Mutations in an antibody Fv modelled against an Enterococcus monooxygenase family protein

The starting design was an antibody Fv set against the strand, loop and helix residues of an antibiotic biosynthesis monooxygenase family protein from Enterococcus. All structures and binding outcomes described here came from computation, and none was measured.

Target sequence: MSKAVWMFSFKLKKDVSEEEFIAATKKLHDEVVSKQKGFISWRQLLDEDVWIDLVTWETMEDAKKAMTAGSNNSTAKAFYSLLNMSSCKTKVLPVAAEY

Starting design: VH: DVQLQESGPSLVKPSQTLSLTCSVTGDSVEDKLLSWIRKFPGNRLEYMGFVLDEFLRFYNPSLKSRISITRDTSKNQYYLDLNSVTTEDTATYYCANENEPYWGQGTLVTVSA VL: DIVLTQSPATLSVTPGNSVSLSCRASQSISDELHWYQQKSHESPRLLIKYADELASGIPSRFSGSGSGTDFTLSINSVETEDFGMYFCQQLGSLLRTFGGGTKLEIK

Computed backbone of the complex, before any changes:
Amino acid sequence: MSKAVWMFSFKLKKDVSEEEFIAATKKLHDEVVSKQKGFISWRQLLDEDVWIDLVTWETMEDAKKAMTAGSNNSTAKAFYSLLNMSSCKTKVLPVAAEY
Amino acid sequence: DVQLQESGPSLVKPSQTLSLTCSVTGDSVEDKLLSWIRKFPGNRLEYMGFVLDEFLRFYNPSLKSRISITRDTSKNQYYLDLNSVTTEDTATYYCANENEPYWGQGTLVTVSA
Amino acid sequence: DIVLTQSPATLSVTPGNSVSLSCRASQSISDELHWYQQKSHESPRLLIKYADELASGIPSRFSGSGSGTDFTLSINSVETEDFGMYFCQQLGSLLRTFGGGTKLEIK
């Protein structure tokens, strides 16, 4: 019953600008991620050169299905092509509480 | 110290499934970019694919639907399954953590009748 | 697929001399290239990360340079332990690819 958060951290390729990356994120959000069952929100944080995506879902099952579906989409592939994939780390965590 | 160790059969018959295990010590398999690479006779290296959290996966198109990479965080292991092998799948197989990177020492798998 | 072309295929050198190995990518990969050494019956040993970053524990006689499509691994004053195969690996795409290798052998 609890919400879940997909936490995905990564660095960009050196020749990718923040503007280009944010535009790619918006496209992926609008065309794919926001249409997935259970999508609630996407926050994109920056800690120096490390980006952290926090994507909130209605359920853990919704989060897991969305992660798999995104890997096969051309817009998702374009998004991943901007990342240093060897820097990627991911977790999917249940929300224990909200205030 | 981080170590990756491949294990599995050294001989597999054509048409069978090749199944290998990568056992990881000194680090967790969670949140890592975990891959399999193979080296053919003649020293050609081929990237087979990766898993990043068992839901984000990428497989080399040349292997099509024959390949599966999975993991078991409770055992701190991840796995390669390669279906319908032929003698052309004879190679040394390496597991790797690409975040560092670290490579295993490799295991030779021979496919022969 | 991003094709990496390594040249020369074989490089014969007398210990003490310096060499340069070439890796050329079929399209720009920025700095997303690693260099490895592999001796017989051993796993690949990382030498250079991201075109020019010397990996931990690697002697300073190794260095890397390049960006985009043309990359060079340099070995100053080759030692007998340096003979073996050298591979480049690109990380610019999800499908990582490797060069065909350069064999460094004693002249």

Binder residues carry H: or L: for the heavy or light chain and are numbered sequentially along each, rather than by an antibody scheme. Unprefixed residues belong to the target.

H:Leu33, H:Phe50 and L:Leu94 gathered around Met85. CDR-H2 lay across Lys64, Met67, Ser71, Tyr80 and Thr90, while H:Asn99 and L:Arg96 made hydrogen bonds at Ser86. The light chain also met the loop bearing Lys13 and Lys14. Each step was compared with the parent, the best design up to that point.

Step 1. H:Asp31Glu in CDR-H1 came with H:Phe55Gln and H:Arg57Ser in CDR-H2. The aspartate had rested on Lys89, the phenylalanine on Lys64 and Met67, and the arginine had grazed Ser71. Seemingly, the variant's predicted affinity was about the same as the parent's, and the parent stayed. The longer H:Glu31 added a salt bridge to Lys91, while the other two kept their predecessors' partners. An exposed salt bridge may be worth little, or a gain and a loss may have cancelled.

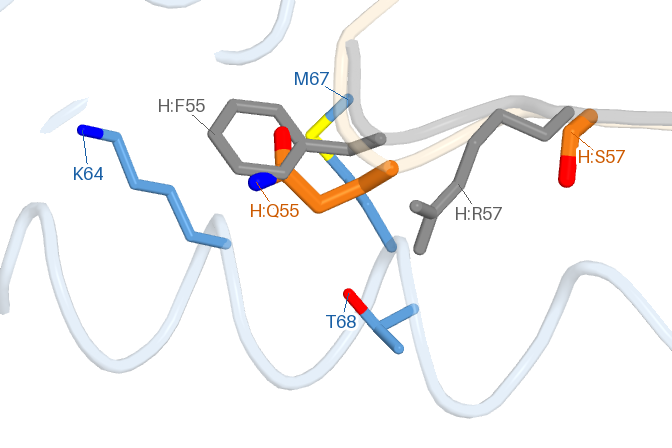
H:Phe55Gln and H:Arg57Ser beside Lys64, Met67 and Thr68, with old side chains gray, new ones orange and target residues blue. Dashes in these pictures mark polar contacts in a single prediction; only those that persist from model to model count as bonds in the text.

Step 2. H:Asp31Asn was paired with H:Asn99Ser in CDR-H3. H:Asp31 had lain against Lys89, and H:Asn99 had hydrogen-bonded to the backbone of Ser86 and Cys88. The predicted change in binding was an increase, and this variant became the parent. H:Asn31 kept Lys89 and added a hydrogen bond to the Thr90 backbone, plausibly because an amide can donate where a carboxylate cannot. L:Leu94 gained Tyr80, but H:Ser99 only brushed Ser86, and L:Arg96 lost its bond there. Neither mutation could be credited alone.

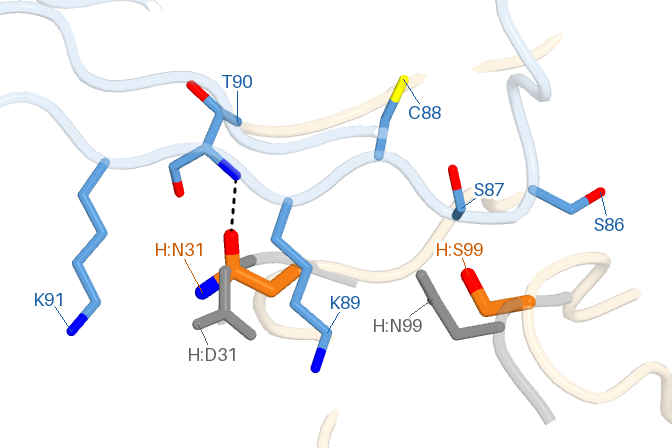
H:Asp31Asn and H:Asn99Ser along the target stretch from Ser86 to Lys91.

Step 3. H:Phe58Tyr in CDR-H2, H:Ser99Leu and L:Glu32Tyr in CDR-L1 were made together. The first two old residues had skimmed Lys77 and Ser86 respectively, and L:Glu32 had sat against Lys13. The variant was predicted to bind far worse and was dropped. It had no reliable placement on the target, so no new contacts could be read. Crowding near Ser86 and the loss of an acid beside Lys13 were both possible causes.

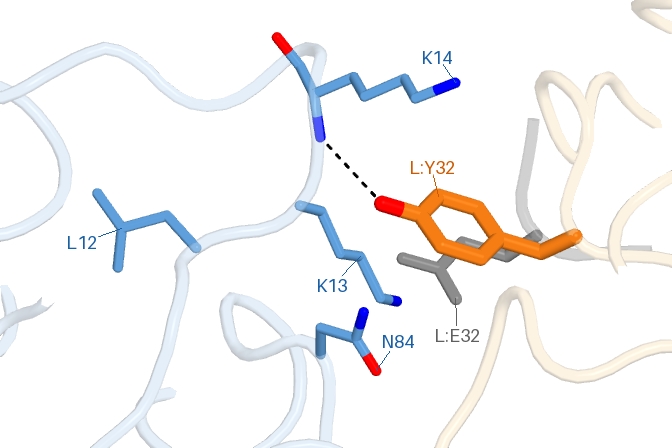
L:Glu32Tyr near Leu12, Lys13, Lys14 and Asn84.

Step 4. L:Ser30Tyr and L:Glu32Lys in CDR-L1 joined L:Tyr50Ser in CDR-L2. The serine had lightly touched Lys14 and Asp15, the glutamate had met Lys13, and the tyrosine had both leaned on and hydrogen-bonded to Asn84. Modelled affinity appeared far lower than the parent's, and the variant was set aside. Its position on the target was again uncertain. A lysine placed beside Lys13 and Lys14 could have been repelled, though the mutations were not separated.

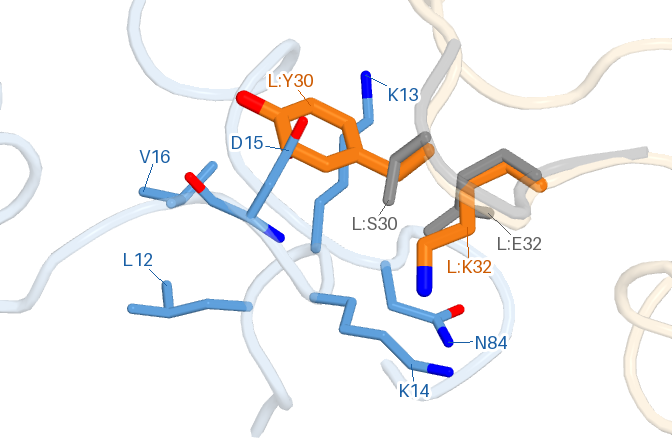
L:Ser30Tyr and L:Glu32Lys near Lys13, Lys14, Asp15 and Asn84, with the variant laid onto the parent's pose.

Step 5. H:Leu33Tyr changed a CDR-H1 residue that had packed against Met85. The computed effect on binding was a large decrease, so the parent stood. No dependable complex emerged. Since this mutation came alone, it suggested that the space beside Met85 suited the shape of leucine and could not take a long, rigid ring with a polar tip.

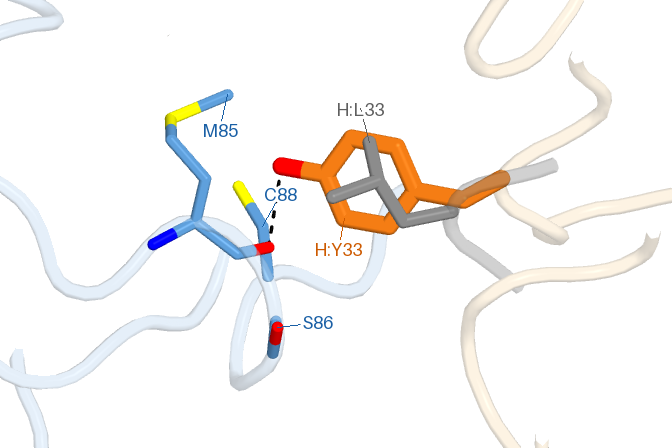
H:Leu33Tyr beside Met85, Ser86 and Cys88.

Step 6. L:Leu94Gly removed a CDR-L3 side chain that had touched Lys77, Tyr80 and Met85. The variant was expected to bind worse and was not kept. Glycine made no lasting contact. H:Phe58 picked up Tyr80, but H:Leu52 lost Thr90 and H:Glu98 lost its backbone hydrogen bond to Ser86. The leucine probably covered a nonpolar patch on the helical surface, and glycine may also have loosened the loop.

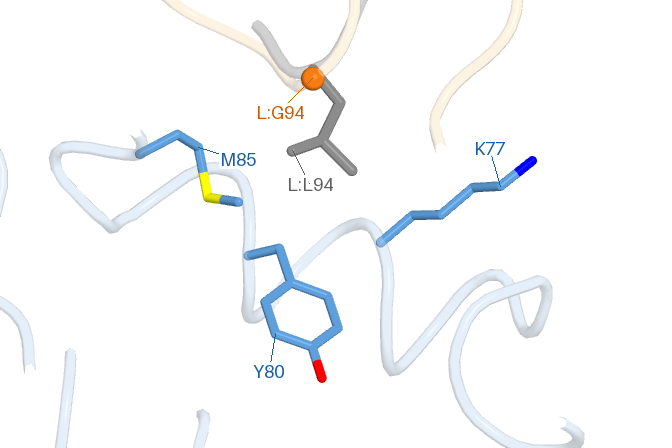
L:Leu94Gly facing Lys77, Tyr80 and Met85.

Step 7. H:Leu52Ser altered a CDR-H2 residue that had lain on Cys88 and Thr90. Predicted affinity seemed lower than that of the parent, which was retained. The serine hydrogen-bonded to Thr90 and L:Arg96 regained Ser86, but the leucine's packing was gone, as was that of H:Asp53 on Thr90. The added hydrogen bonds apparently did not repay the lost nonpolar contact.

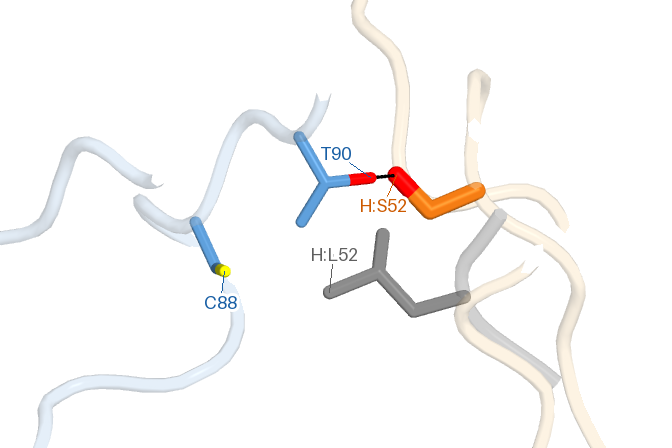
H:Leu52Ser next to Cys88 and Thr90.

Step 8. H:Leu56Phe enlarged a CDR-H2 residue that had rested on Tyr80. There was essentially no predicted change in binding, and the parent stayed. The ring reached Phe8 and Met85 as well as Tyr80, and both H:Ser99 and L:Arg96 formed hydrogen bonds to Ser86. However, L:Leu94 lost Tyr80, so the ring may partly have taken over surface that was already covered.

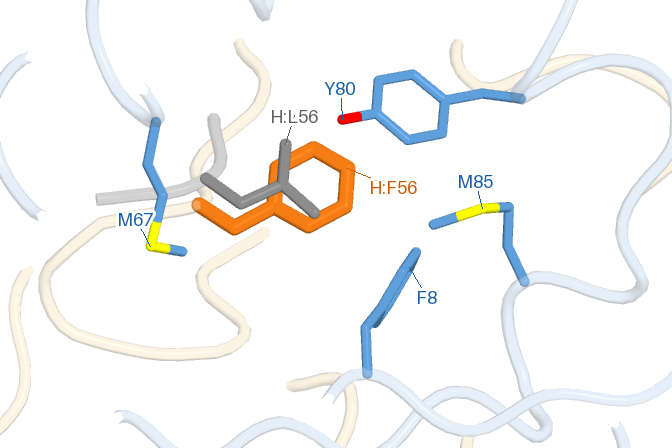
H:Leu56Phe among Phe8, Met67, Tyr80 and Met85.

Step 9. H:Phe55Tyr added a hydroxyl to the ring lying on Lys64 and Met67. The variant was modelled as binding about as well and was not adopted. Tyrosine kept both partners, while H:Ser99 bonded to the Ser86 backbone and L:Ser30 settled against Asp15. Together with the glutamine in step 1, this suggested a position that tolerated polar groups.

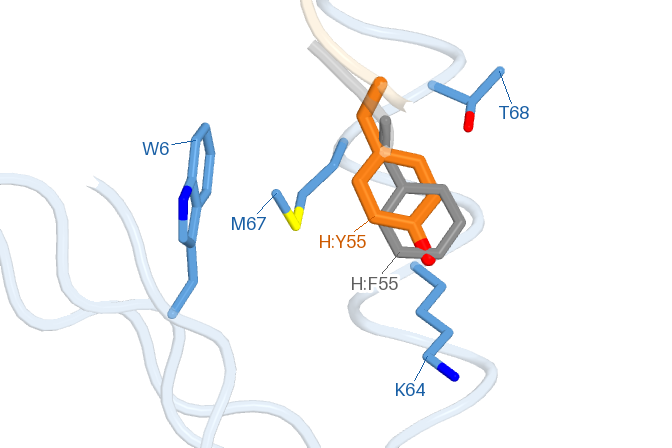
H:Phe55Tyr near Trp6, Lys64, Met67 and Thr68.

Step 10. L:Gly92Tyr put a side chain on a CDR-L3 residue whose only contact had been a hydrogen bond from its backbone to Lys13. Computed affinity appeared higher, and the variant became the parent. Tyrosine preserved that bond, packed against Lys13 and Asp15, and hydrogen-bonded to Asp15. L:Arg96 recovered Ser86, although H:Leu52 lost Thr90. The ring likely filled vacant space along the loop, with its hydroxyl suited to the carboxylate.

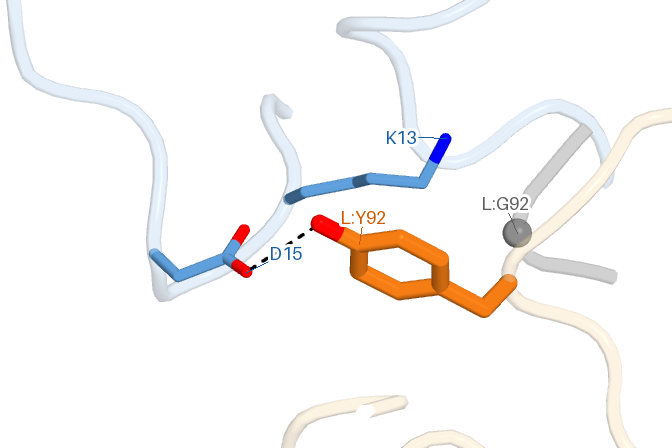
L:Gly92Tyr alongside Lys13 and Asp15.

Step 11. H:Leu33Ile and L:Glu32Lys replaced residues that had contacted Met85 and Lys13 respectively. The predicted result was a large decrease in binding, and the parent was kept. The variant found no credible pose. Isoleucine branches closer to the backbone than leucine and may have fitted poorly, while the lysine again put like charges together. Either could have been responsible.

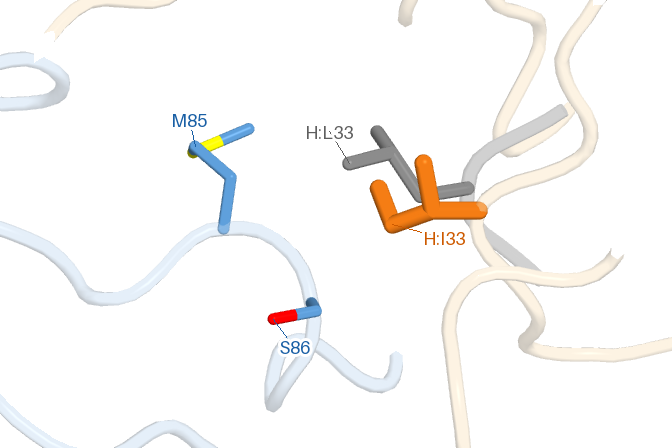
H:Leu33Ile beside Met85 and Ser86.

Step 12. H:Glu98Gln in CDR-H3 and L:Asp31Ser in CDR-L1 each removed a negative charge. The glutamate had bonded to Ser86 through its own backbone, and the aspartate had packed on Lys14 and formed a salt bridge with it. The variant was predicted to bind worse and was discarded. H:Gln98 kept the backbone bond, but L:Ser31 hardly reached Lys14. L:Tyr92 stopped packing on Asp15, L:Arg96 lost Ser86, and H:Leu52 traded Cys88 for Thr90. The missing salt bridge was the likelier cause, though it was not isolated.

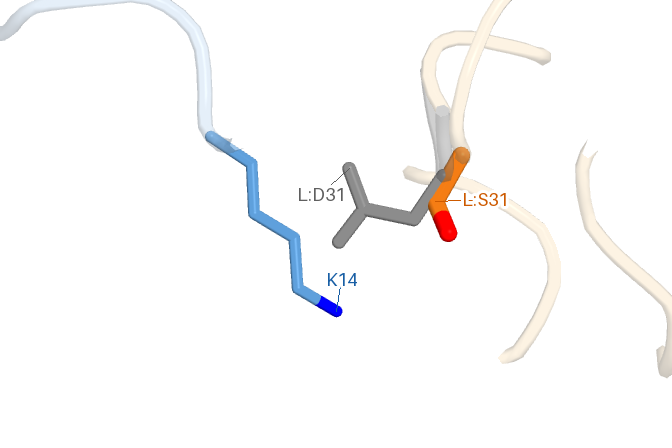
L:Asp31Ser opposite Lys14.

Step 13. H:Leu33Thr, L:Ser30Arg and L:Asp31Asn were combined. The leucine had pressed on Met85, the serine had grazed Lys14 and Asp15, and the aspartate had paired with Lys14. Modelled affinity seemed far lower than the parent's, and the variant went no further. H:Thr33 swapped packing for a hydrogen bond to the Met85 backbone. L:Arg30 only brushed Val16 and Glu20, and L:Asn31 scarcely met Lys14. L:Tyr92 lost its side-chain contacts with Lys13 and Asp15. New packing by H:Leu52 on Thr90 and H:Phe55 on Val92 apparently could not offset weakening at both Met85 and the lysine loop.

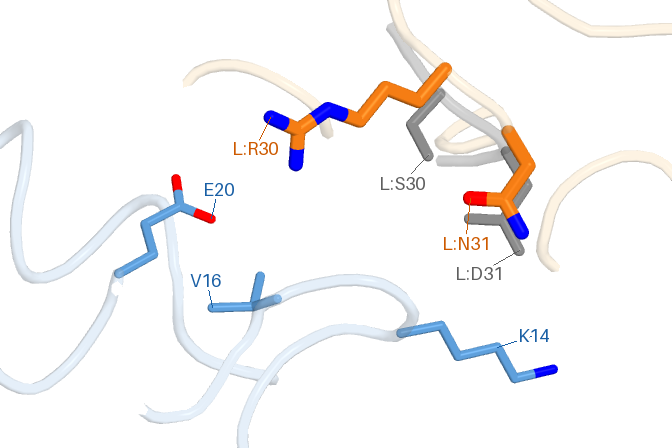
L:Ser30Arg and L:Asp31Asn near Lys14, Val16 and Glu20, with the parent laid onto the variant's pose.

Step 14. L:Asp31Trp put a large aromatic residue in place of the salt-bridge partner of Lys14. The computed change in binding was a decrease, leaving the parent in place. Tryptophan still packed on Lys14 but could not pair with its charge, and L:Tyr92 lost its hold on Asp15. With steps 12 and 13, this suggested that the acid mattered and also helped keep the neighbouring tyrosine seated.

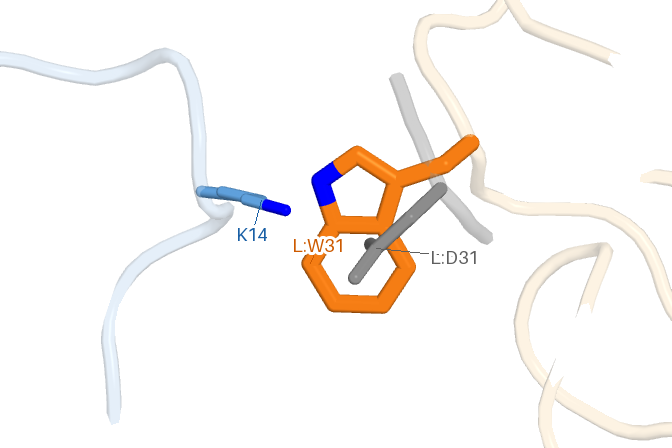
L:Asp31Trp against Lys14.

Step 15. H:Glu30Met in CDR-H1 came with H:Leu56Phe and H:Ser99Asn. The glutamate had made no stable contact, the leucine had rested on Tyr80, and the serine had skimmed Ser86. The variant was expected to bind better and became the parent. H:Met30 also stayed clear of the target, H:Phe56 lay on Lys77 and Tyr80, and H:Asn99 restored the original bonds to the Ser86 and Cys88 backbone. H:Leu52 and H:Asp53 engaged Thr90 and H:Glu54 met Met67, while H:Asn31 left Lys89. Since H:Leu56Phe alone had been neutral on an earlier parent, the asparagine was a plausible contributor, but its share remained unknown.

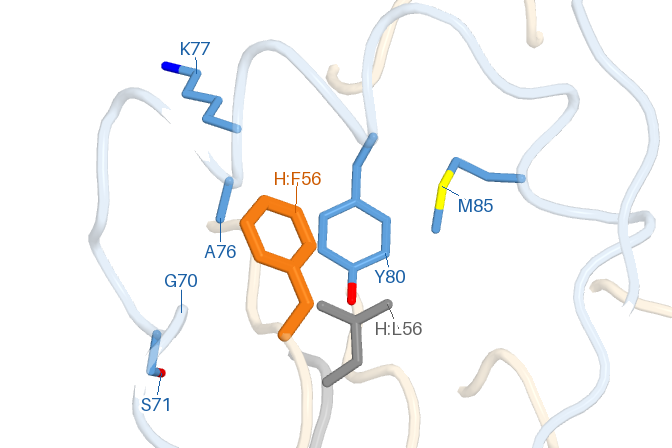
H:Leu56Phe near Ser71, Ala76, Lys77, Tyr80 and Met85.

Step 16. L:Tyr50Thr shortened the residue that had hydrogen-bonded to Asn84. Predicted affinity appeared about the same, and the parent was retained. Threonine made no persistent contact, so the Asn84 bond seemed dispensable. In hindsight, this pointed more toward the CDR-L1 mutations as the cause in step 4.

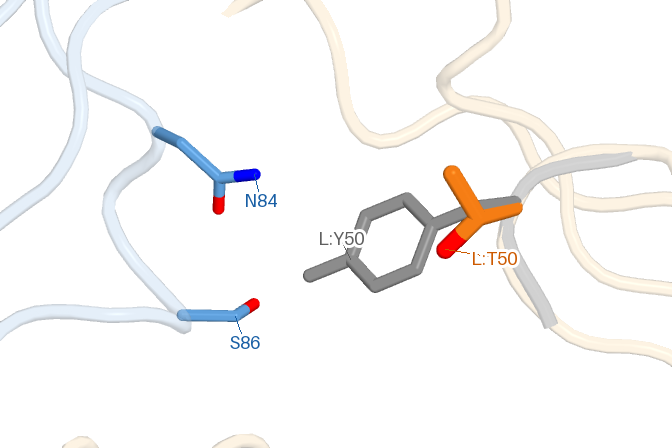
L:Tyr50Thr near Asn84 and Ser86.

The best design was that of step 15, with a confidently modelled interface and far better predicted binding than the start. It carried H:Glu30Met, H:Asp31Asn, H:Leu56Phe and L:Gly92Tyr, with H:Asn99 back as it began.

Final design: VH: DVQLQESGPSLVKPSQTLSLTCSVTGDSVMNKLLSWIRKFPGNRLEYMGFVLDEFFRFYNPSLKSRISITRDTSKNQYYLDLNSVTTEDTATYYCANENEPYWGQGTLVTVSA VL: DIVLTQSPATLSVTPGNSVSLSCRASQSISDELHWYQQKSHESPRLLIKYADELASGIPSRFSGSGSGTDFTLSINSVETEDFGMYFCQQLYSLLRTFGGGTKLEIK

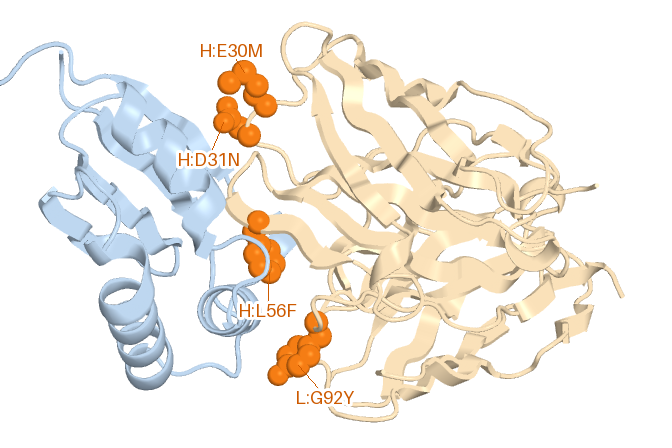
The whole final complex, with the target pale blue, the binder pale orange and side chains that differ from the start as orange spheres.

The predictions favored a nonpolar core, with H:Leu33 on Met85, L:Leu94 across Lys77, Tyr80, Ser81 and Met85, and H:Leu52 on Cys88 and Thr90. H:Phe50 also lay on Met85 but was never varied. Beside this core, the best model used the amides of H:Asn31 and H:Asn99 to bond to exposed target backbone, though neither was tested alone. At the Lys13 to Asp15 loop, the predictions favored an acid at L:31 and tyrosine at L:92. They left more freedom at L:50 and at H:55, despite the final H:Phe55 spanning Trp6, Phe8, Met67, Thr90 and Val92, and they accepted leucine or phenylalanine at H:56. They went against shrinking the leucines at H:52 and L:94 and against removing the charge opposite Lys14. Every variant that replaced H:Leu33 or L:Glu32 was predicted to bind far worse, although only H:Leu33Tyr was tested by itself.